The target is large ribosomal subunit protein bL21, from bacteria.

Target sequence: MYAVFANGGKQYKAQVGDTLFLEKIDQDVDSEVTFDQVLLVSDDNNKITVGNPTVAGATIKAKIEKQGKEKKVVTFKYKAKKHYHTKQGHRQPYTRVSIESINV

Starting minibinder: GSEEREALRAELASRLMSAARTLLRFYASEERTEKVVTRMGRVFANPNLSLRQILNTARRIARVYGFADENIDMVLTGLRLVYEGFEAEVAAAQ

Modelled complex:
């Protein structure tokens, strides 16, 4: 069974047992989260249900495993007007989850 | 026969258009989504194209309409699931 769901402006493919790296979710490690923006489900018989816009009643439960940040990526150039612009690297926050169940 | 094959392709095309609409509307306005889905629908309806050809052409269409590659990859994943699910459904009916 697979599902495609939307969260944080992105779409993800999920199966039970998958580890996914999602846009940051402000909840503690070991919390359970539920995603209800399920766009498509493929069941164990390969029957596809397509949402309009979502698959009604479908949910995905996941457990937060880690709150992290991606490796720092820094590109800067000096600008004559503003030396404050020398700087700040950005590490994209993420939430690592494990998919516990897909309920349709 | 030839009529059965065309009817199966028409049904597959309908399912692919529905999935494309659902997945693409997440990234774009309703108007932009319908334009892309309509263009992709011509490709989906062509009975002479393989899955690979369908997905490659759908990618090119989505790029022309300004979708980012990461987002296109996810849409194509959904289209492949629909295509393969339909093929399995047809095979099971035989």
């Amino acid at each position: 069974m697979y599902a495609v769901f939307a969260n944080g402006g992105k779409q993800y493919k999920a199966q039970v047992g998958d580890t996914l790296f999602l846009e940051k979710i402000d909840q503690d490690v070991d919390s359970e989260v539920t995603f209800d923006q399920v766009l498509l489900v493929s069941d164990d018989n390969n029957k596809i249900t397509v949402g309009n816009p979502t698959v009604a009643g479908a949910t995905i439960k996941a457990k937060i495993e880690k709150q992290g940040k991606e490796k720092k990526v820094v590109t800067f150039k000096y600008k004559a007007k503003k030396h404050y612009h020398t700087k700040q690297g950005h590490r994209q926050p993420y939430t690592r989850v494990s998919i516990e169940s897909i309920n349709v | 026969g030839s009529e059965e094959r065309e009817a199966l392709r028409a049904e597959l095309a309908s399912r692919l258009m529905s999935a494309a609409r659902t997945l693409l509307r997440f990234y774009a306005s309703e108007e932009r989504t319908e334009k892309v889905v309509t263009r992709m629908g011509r490709v989906f309806a062509n009975p002479n194209l393989s899955l690979r050809q369908i997905l490659n052409t759908a990618r090119r269409i989505a790029r022309v309409y300004g979708f980012a590659d990461e987002n296109i990859d996810m849409v194509l994943t959904g289209l492949r699931l629909v295509y393969e699910g339909f093929e399995a459904e047809v095979a099971a009916a035989q």

Every structure and every verdict on binding here is computed, not measured.

The first variant carries Phe26→Tyr, and the predicted effect on binding is neutral. In binder helix 1, Phe26 lies against the target's Ala6, Gly9, Lys10 and Gln11. Tyrosine keeps Ala6 and Gly9 and trades the other contacts for a hydrogen bond to the Gly9 backbone, apparently an even exchange. The starting design remains the running best.

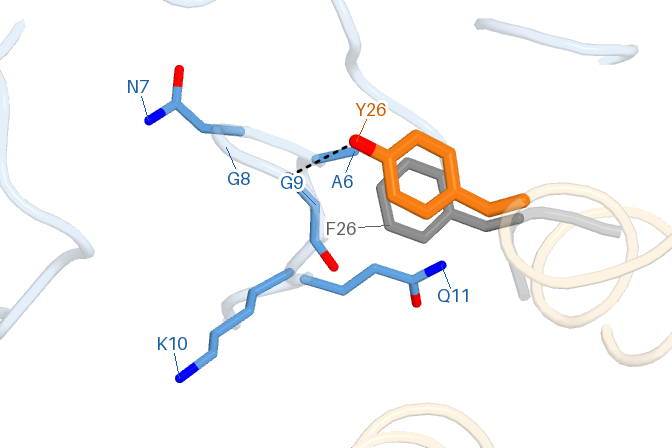
Phe26→Tyr, with the old side chain in gray, the new one in orange and target residues Ala6 through Gln11 in blue. Here and below, any dashes link polar atoms that lie close in one sampled model; some don't hold up in repeat predictions, and the text doesn't count them.

The binder with Arg25→Tyr and Leu81→Ile is predicted to be a far weaker hit than the running best. Before the swaps, Arg25 in helix 1 hydrogen-bonds to target Asn52, and Leu81 in helix 4 rests on target Tyr2. The variant cannot be placed reliably on the target, and this pairing alone cannot show which swap is responsible.

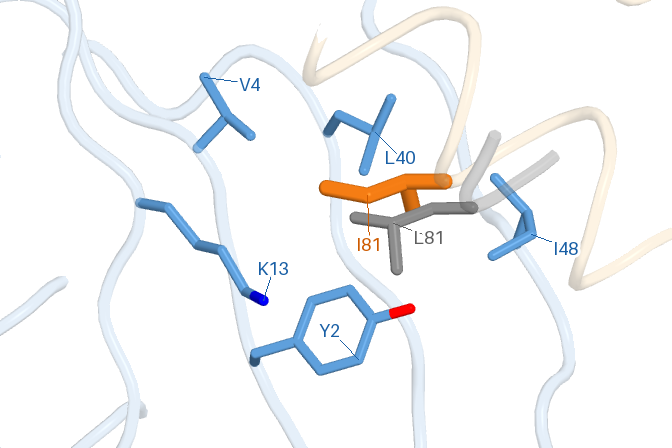
Leu81→Ile beside target Tyr2, Val4, Lys13, Leu40 and Ile48.

Ser18→Asp with Glu70→Asp is neutral for predicted binding. Position 18 in helix 1 only grazes target Val50 with either side chain, and neither acid at position 70 in helix 4 has a lasting partner. Elsewhere, binder Phe26 loses target Lys10 and binder Met74 loses target Val4, at no evident cost. Neither swap is kept.

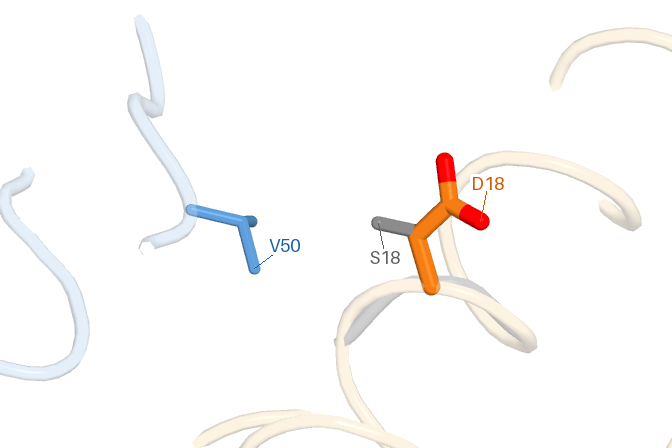
Ser18→Asp next to target Val50.

The modeled interaction of the variant with Arg25→Tyr alone loses strength against the running best. The hydrogen bond to target Asn52 gives way to ring packing against Pro53, while binder Phe26 leaves target Gly9 and Lys10 and picks up Leu39. A long, flexible hydrogen-bond donor seems to suit this loop better than a ring. The loss is smaller than with the earlier pair, suggesting that Leu81→Ile adds harm there.

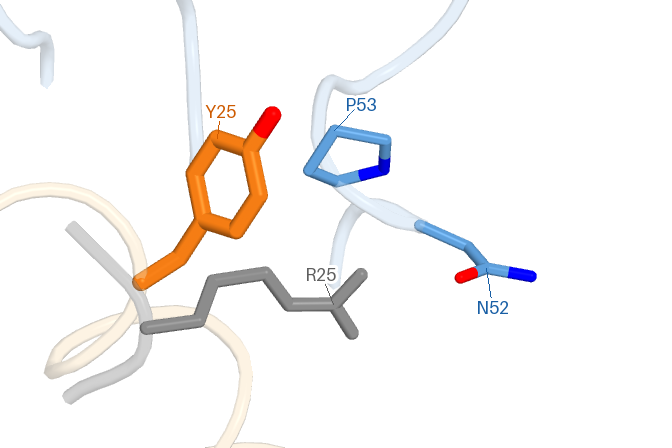
Arg25→Tyr with target Asn52 and Pro53.

Modeled next is Phe26→Gln with Tyr27→Lys, and the pair appears to impair binding. Gln26 keeps target Gln11 and reaches Leu39 but gives up Ala6, Gly9 and Lys10. Its helix 1 neighbor exchanges ring packing on target Gln11 for a hydrogen bond to the Gly9 backbone. Lost aromatic surface may be the cost, though the two swaps cannot be judged separately.

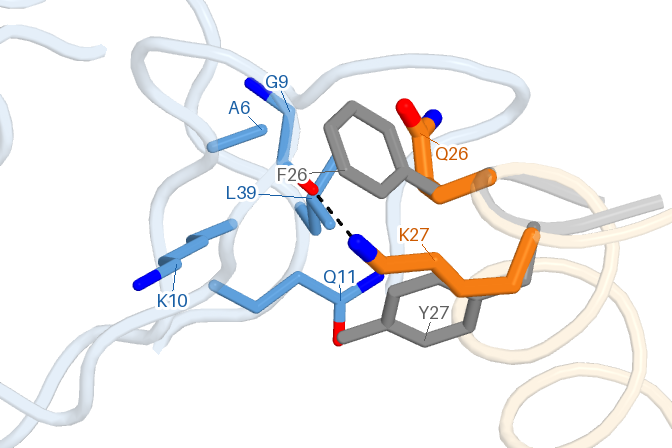
Phe26→Gln and Tyr27→Lys among target Ala6, Gly9, Lys10, Gln11 and Leu39.

Thr22→Gln is evaluated for its effect on binding, and the computed call is strongly unfavorable. Thr22 in helix 1 nestles among target Leu39, Val50 and Gly51 and hydrogen-bonds to the Gly51 backbone. The variant has no dependable bound arrangement. Glutamine can also donate a hydrogen bond, but is probably too long for so close an approach.

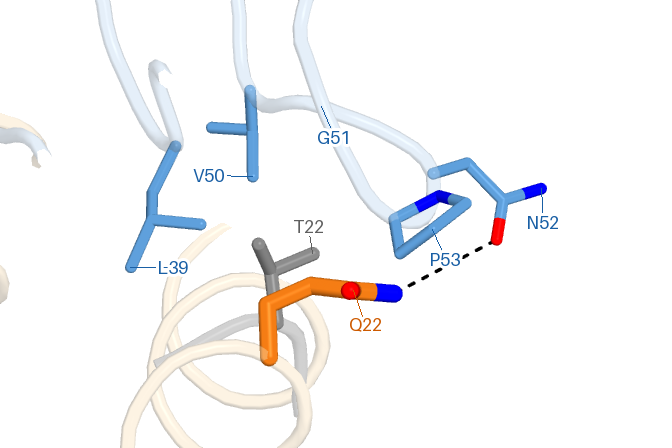
Thr22→Gln near target Leu39 and Val50 through Pro53.

With Glu70→Ile, the binder is a far weaker predicted hit than the running best, and its position on the target becomes uncertain. Glu70 has no persistent target contact in the running best, so the contacts do not explain the result. Since aspartate is tolerated here, negative charge or polarity may matter.

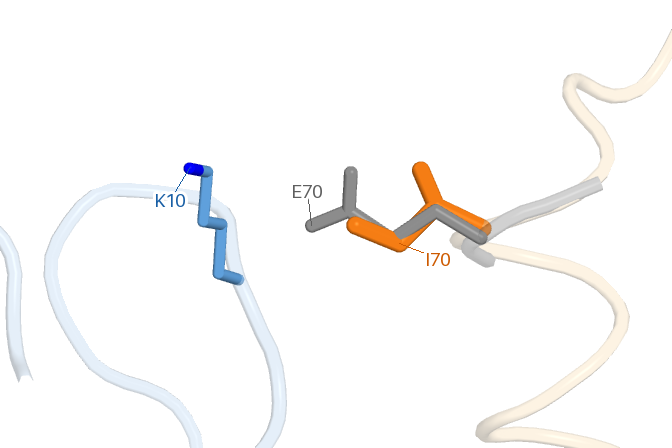
Glu70→Ile with target Lys10.

Val82→Trp with Gly85→Gln is highly unfavorable for predicted binding. In helix 4, Val82 brushes target Leu40 and Ile48, and Gly85 brushes Asn46 and Ile48. No convincing complex emerges for the variant. Both swaps add bulk where there may be little room, but either could be the cause.

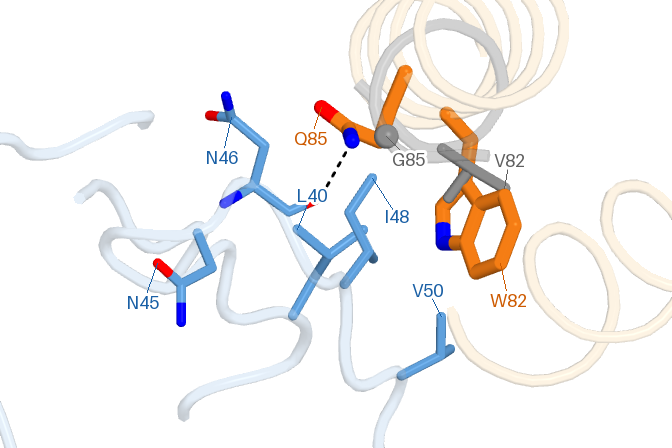
Val82→Trp and Gly85→Gln near target Leu40, Asn46, Ile48 and Val50.

The interaction made by the Thr22→Glu variant is predicted to lose a great deal of strength against the running best, and its geometry is unresolved. Charged glutamate cannot donate a hydrogen bond to the target's Gly51 backbone as threonine can. With glutamine also faring badly, excess length is the likelier shared problem.

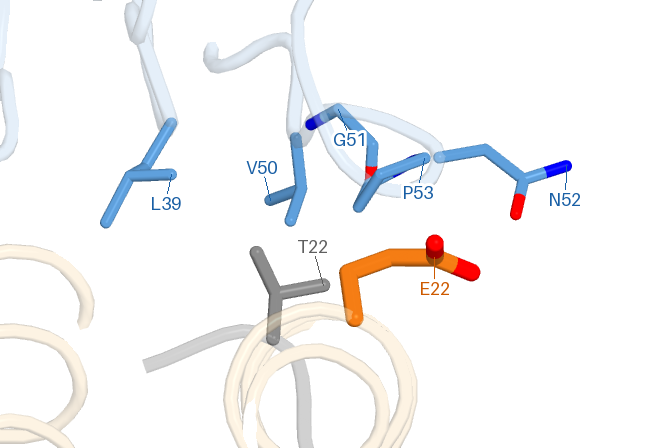
Thr22→Glu beside target Leu39 and Val50 through Pro53.

Phe26→Thr is modeled together with Asp69→Glu, and the pair appears to enhance binding. Thr26 gives up the ring's contacts with target Ala6 and Lys10, keeps Gly9 and Gln11, and adds a hydrogen bond to Gln11. Binder Tyr27 now hydrogen-bonds to Gln11 too. Position 69 in helix 4 has no lasting contact before or after, so better pairing with the glutamine is a plausible explanation, although neither swap is tested alone. Both carry forward in the new running best.

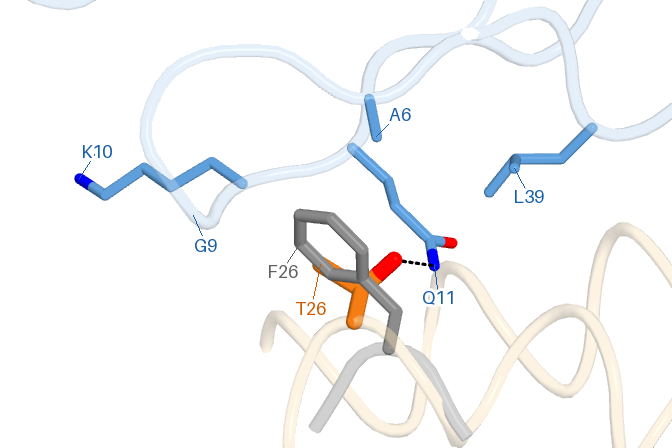
Phe26→Thr among target Ala6, Gly9, Lys10, Gln11 and Leu39.

For Thr26→Pro, the computed call on binding is strongly unfavorable. Threonine's packing on target Gly9 and Gln11 and its hydrogen bond dwindle to a glancing contact with Gln11. Proline has neither a hydroxyl nor a backbone NH, so it may distort helix 1 as well as removing a polar partner.

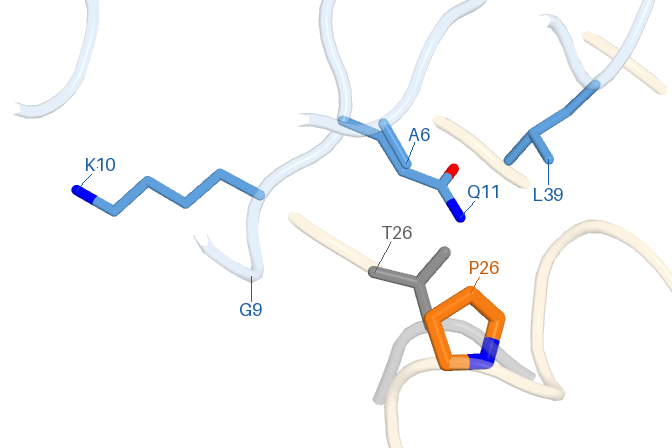
Thr26→Pro with target Ala6, Gly9, Lys10, Gln11 and Leu39.

The binder with Leu23→Phe is expected to be a weaker hit than the running best. Leu23 in helix 1 touches target Leu39 and hydrogen-bonds through its own backbone to Gln11. Phenylalanine keeps these and adds packing against target Val4, Gln11 and Leu40. However, binder Tyr27 loses its hydrogen bond to Gln11, and binder Met74 loses target Tyr12 and Lys13. The rigid ring seems to gain its contacts by displacing its neighbors.

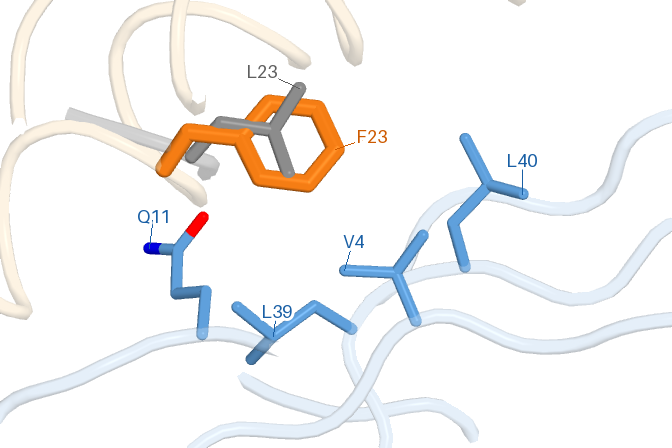
Leu23→Phe facing target Val4, Gln11, Leu39 and Leu40.

Tyr27→Val is predicted to be very unfavorable for binding. Tyr27 both lies against target Gln11 and hydrogen-bonds to it, whereas the variant has no trustworthy placement. Short, nonpolar valine presumably can do neither job, and it is also a poor helix former.

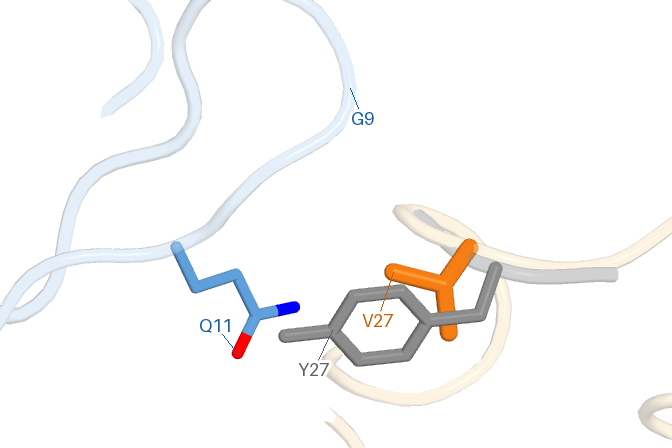
Tyr27→Val, laid onto the earlier design's pose, with target Gly9 and Gln11.

The computed interaction of the Leu81→Met variant gains strength over the running best. In the running best, Leu81 only skims target Leu40 and Ile48. Methionine reaches target Val4, and binder Leu23 gains contact with Leu40. A longer, unbranched chain probably fits these hydrophobic strand residues more closely. This variant becomes the running best.

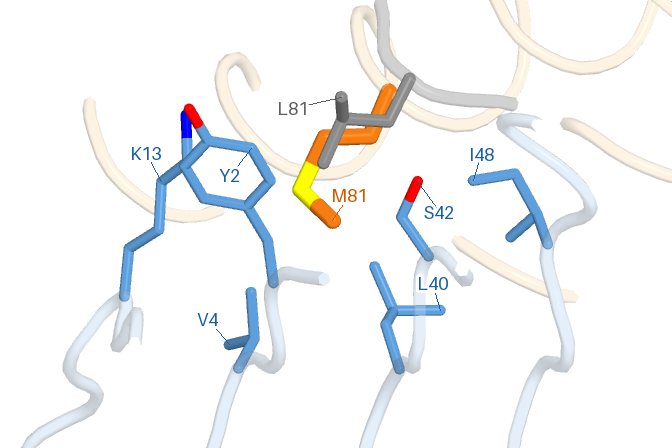
Leu81→Met near target Tyr2, Val4, Leu40 and Ile48.

When Thr26→Ile is modeled, it appears to impair binding severely. Thr26 sits against target Gln11 and hydrogen-bonds to it, while the variant yields no reliable complex. Isoleucine keeps the branched shape but is larger and lacks the hydroxyl. This suggests that a compact residue here needs the hydrogen bond, having none of the broad packing of the original ring.

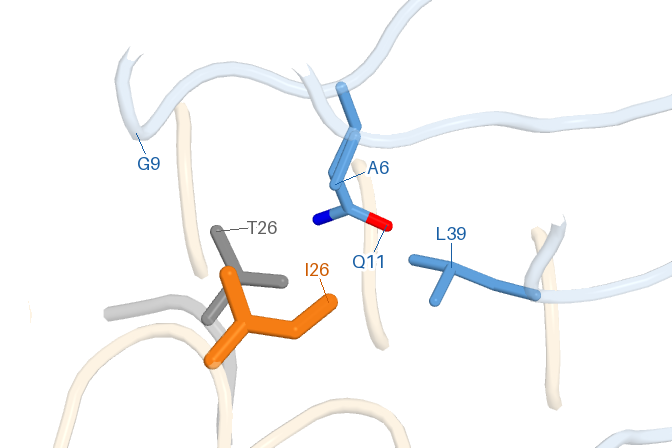
Thr26→Ile beside target Ala6, Gly9, Gln11 and Leu39.

Leu23→Ala is evaluated, and the prediction for binding is strongly unfavorable. Leu23 now covers target Leu39 and Leu40, and without it the binder finds no well-defined position. Alanine could still offer the backbone hydrogen bond to target Gln11, so the likely loss is hydrophobic filling.

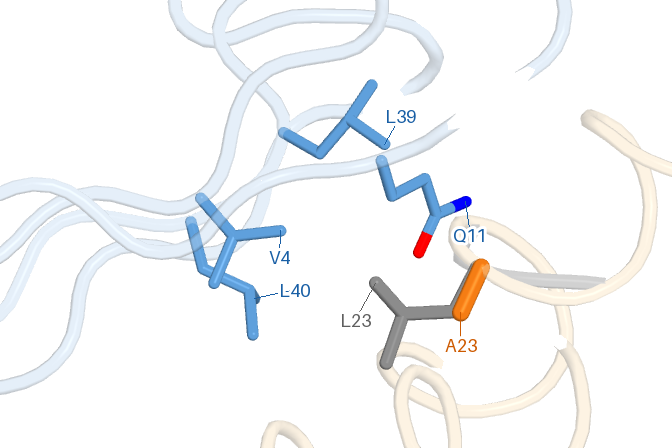
Leu23→Ala, laid onto the earlier design's pose, with target Val4, Gln11, Leu39 and Leu40.

The binder with Leu23→Met is a stronger predicted hit than the running best. Met23 keeps the backbone hydrogen bond to target Gln11 and the contact with Leu40, and lies against Gln11 in place of Leu39. Binder Thr26 shifts its packing the opposite way, from Gln11 to Leu39. Flexible methionine seems to supply the bulk alanine lacks without the disruption seen with phenylalanine. The swap is kept.

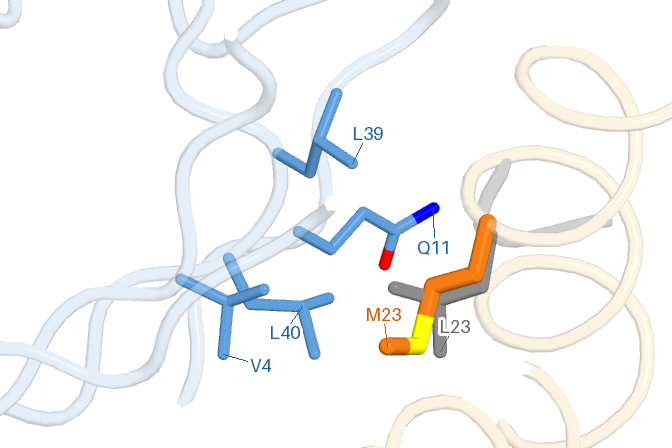
Leu23→Met facing target Val4, Gln11, Leu39 and Leu40.

The best design overall carries Leu23→Met, Phe26→Thr, Asp69→Glu and Leu81→Met. It is predicted to bind far better than the start, with a confidently modeled interface.

Final sequence: GSEEREALRAELASRLMSAARTMLRTYASEERTEKVVTRMGRVFANPNLSLRQILNTARRIARVYGFAEENIDMVLTGLRMVYEGFEAEVAAAQ

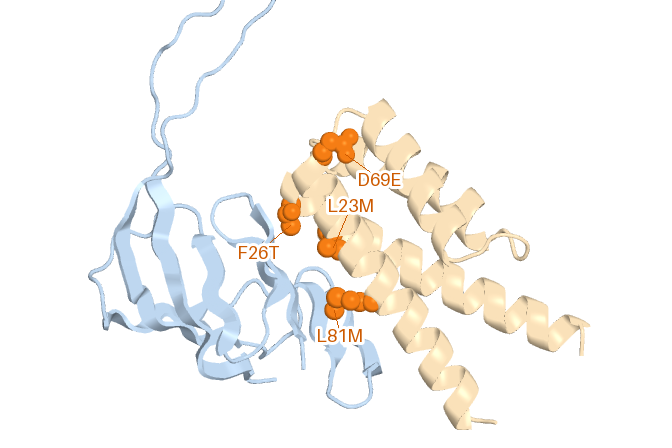
The final complex, with the target in pale blue, the binder in pale orange and the side chains that differ from the start as orange spheres.

Against this target, the predictions favor a binder that surrounds target Gln11 with hydrogen-bond partners: the backbone at position 23, a small hydroxyl-bearing threonine at 26 and a tyrosine at 27. Helix 1 also holds the target's Val50 to Asn52 stretch, with Ala19 on Val50, a short Thr22 bonded to the Gly51 backbone and a long Arg25 reaching Asn52.

The target's hydrophobic strand residues appear to prefer flexible nonpolar side chains. Binder Met23 and Met81 between them cover target Leu40 and Val4, and binder Met74 lies across target Val4, Gln11 and Tyr12. An acid is favored at binder position 70, where Glu70 forms a salt bridge with target Lys10 in the final model.

The predictions argue against longer side chains at binder position 22, alanine or phenylalanine at 23, tyrosine at 25, proline or isoleucine at 26, valine at 27, isoleucine at 70, and added bulk at 82 and 85 together.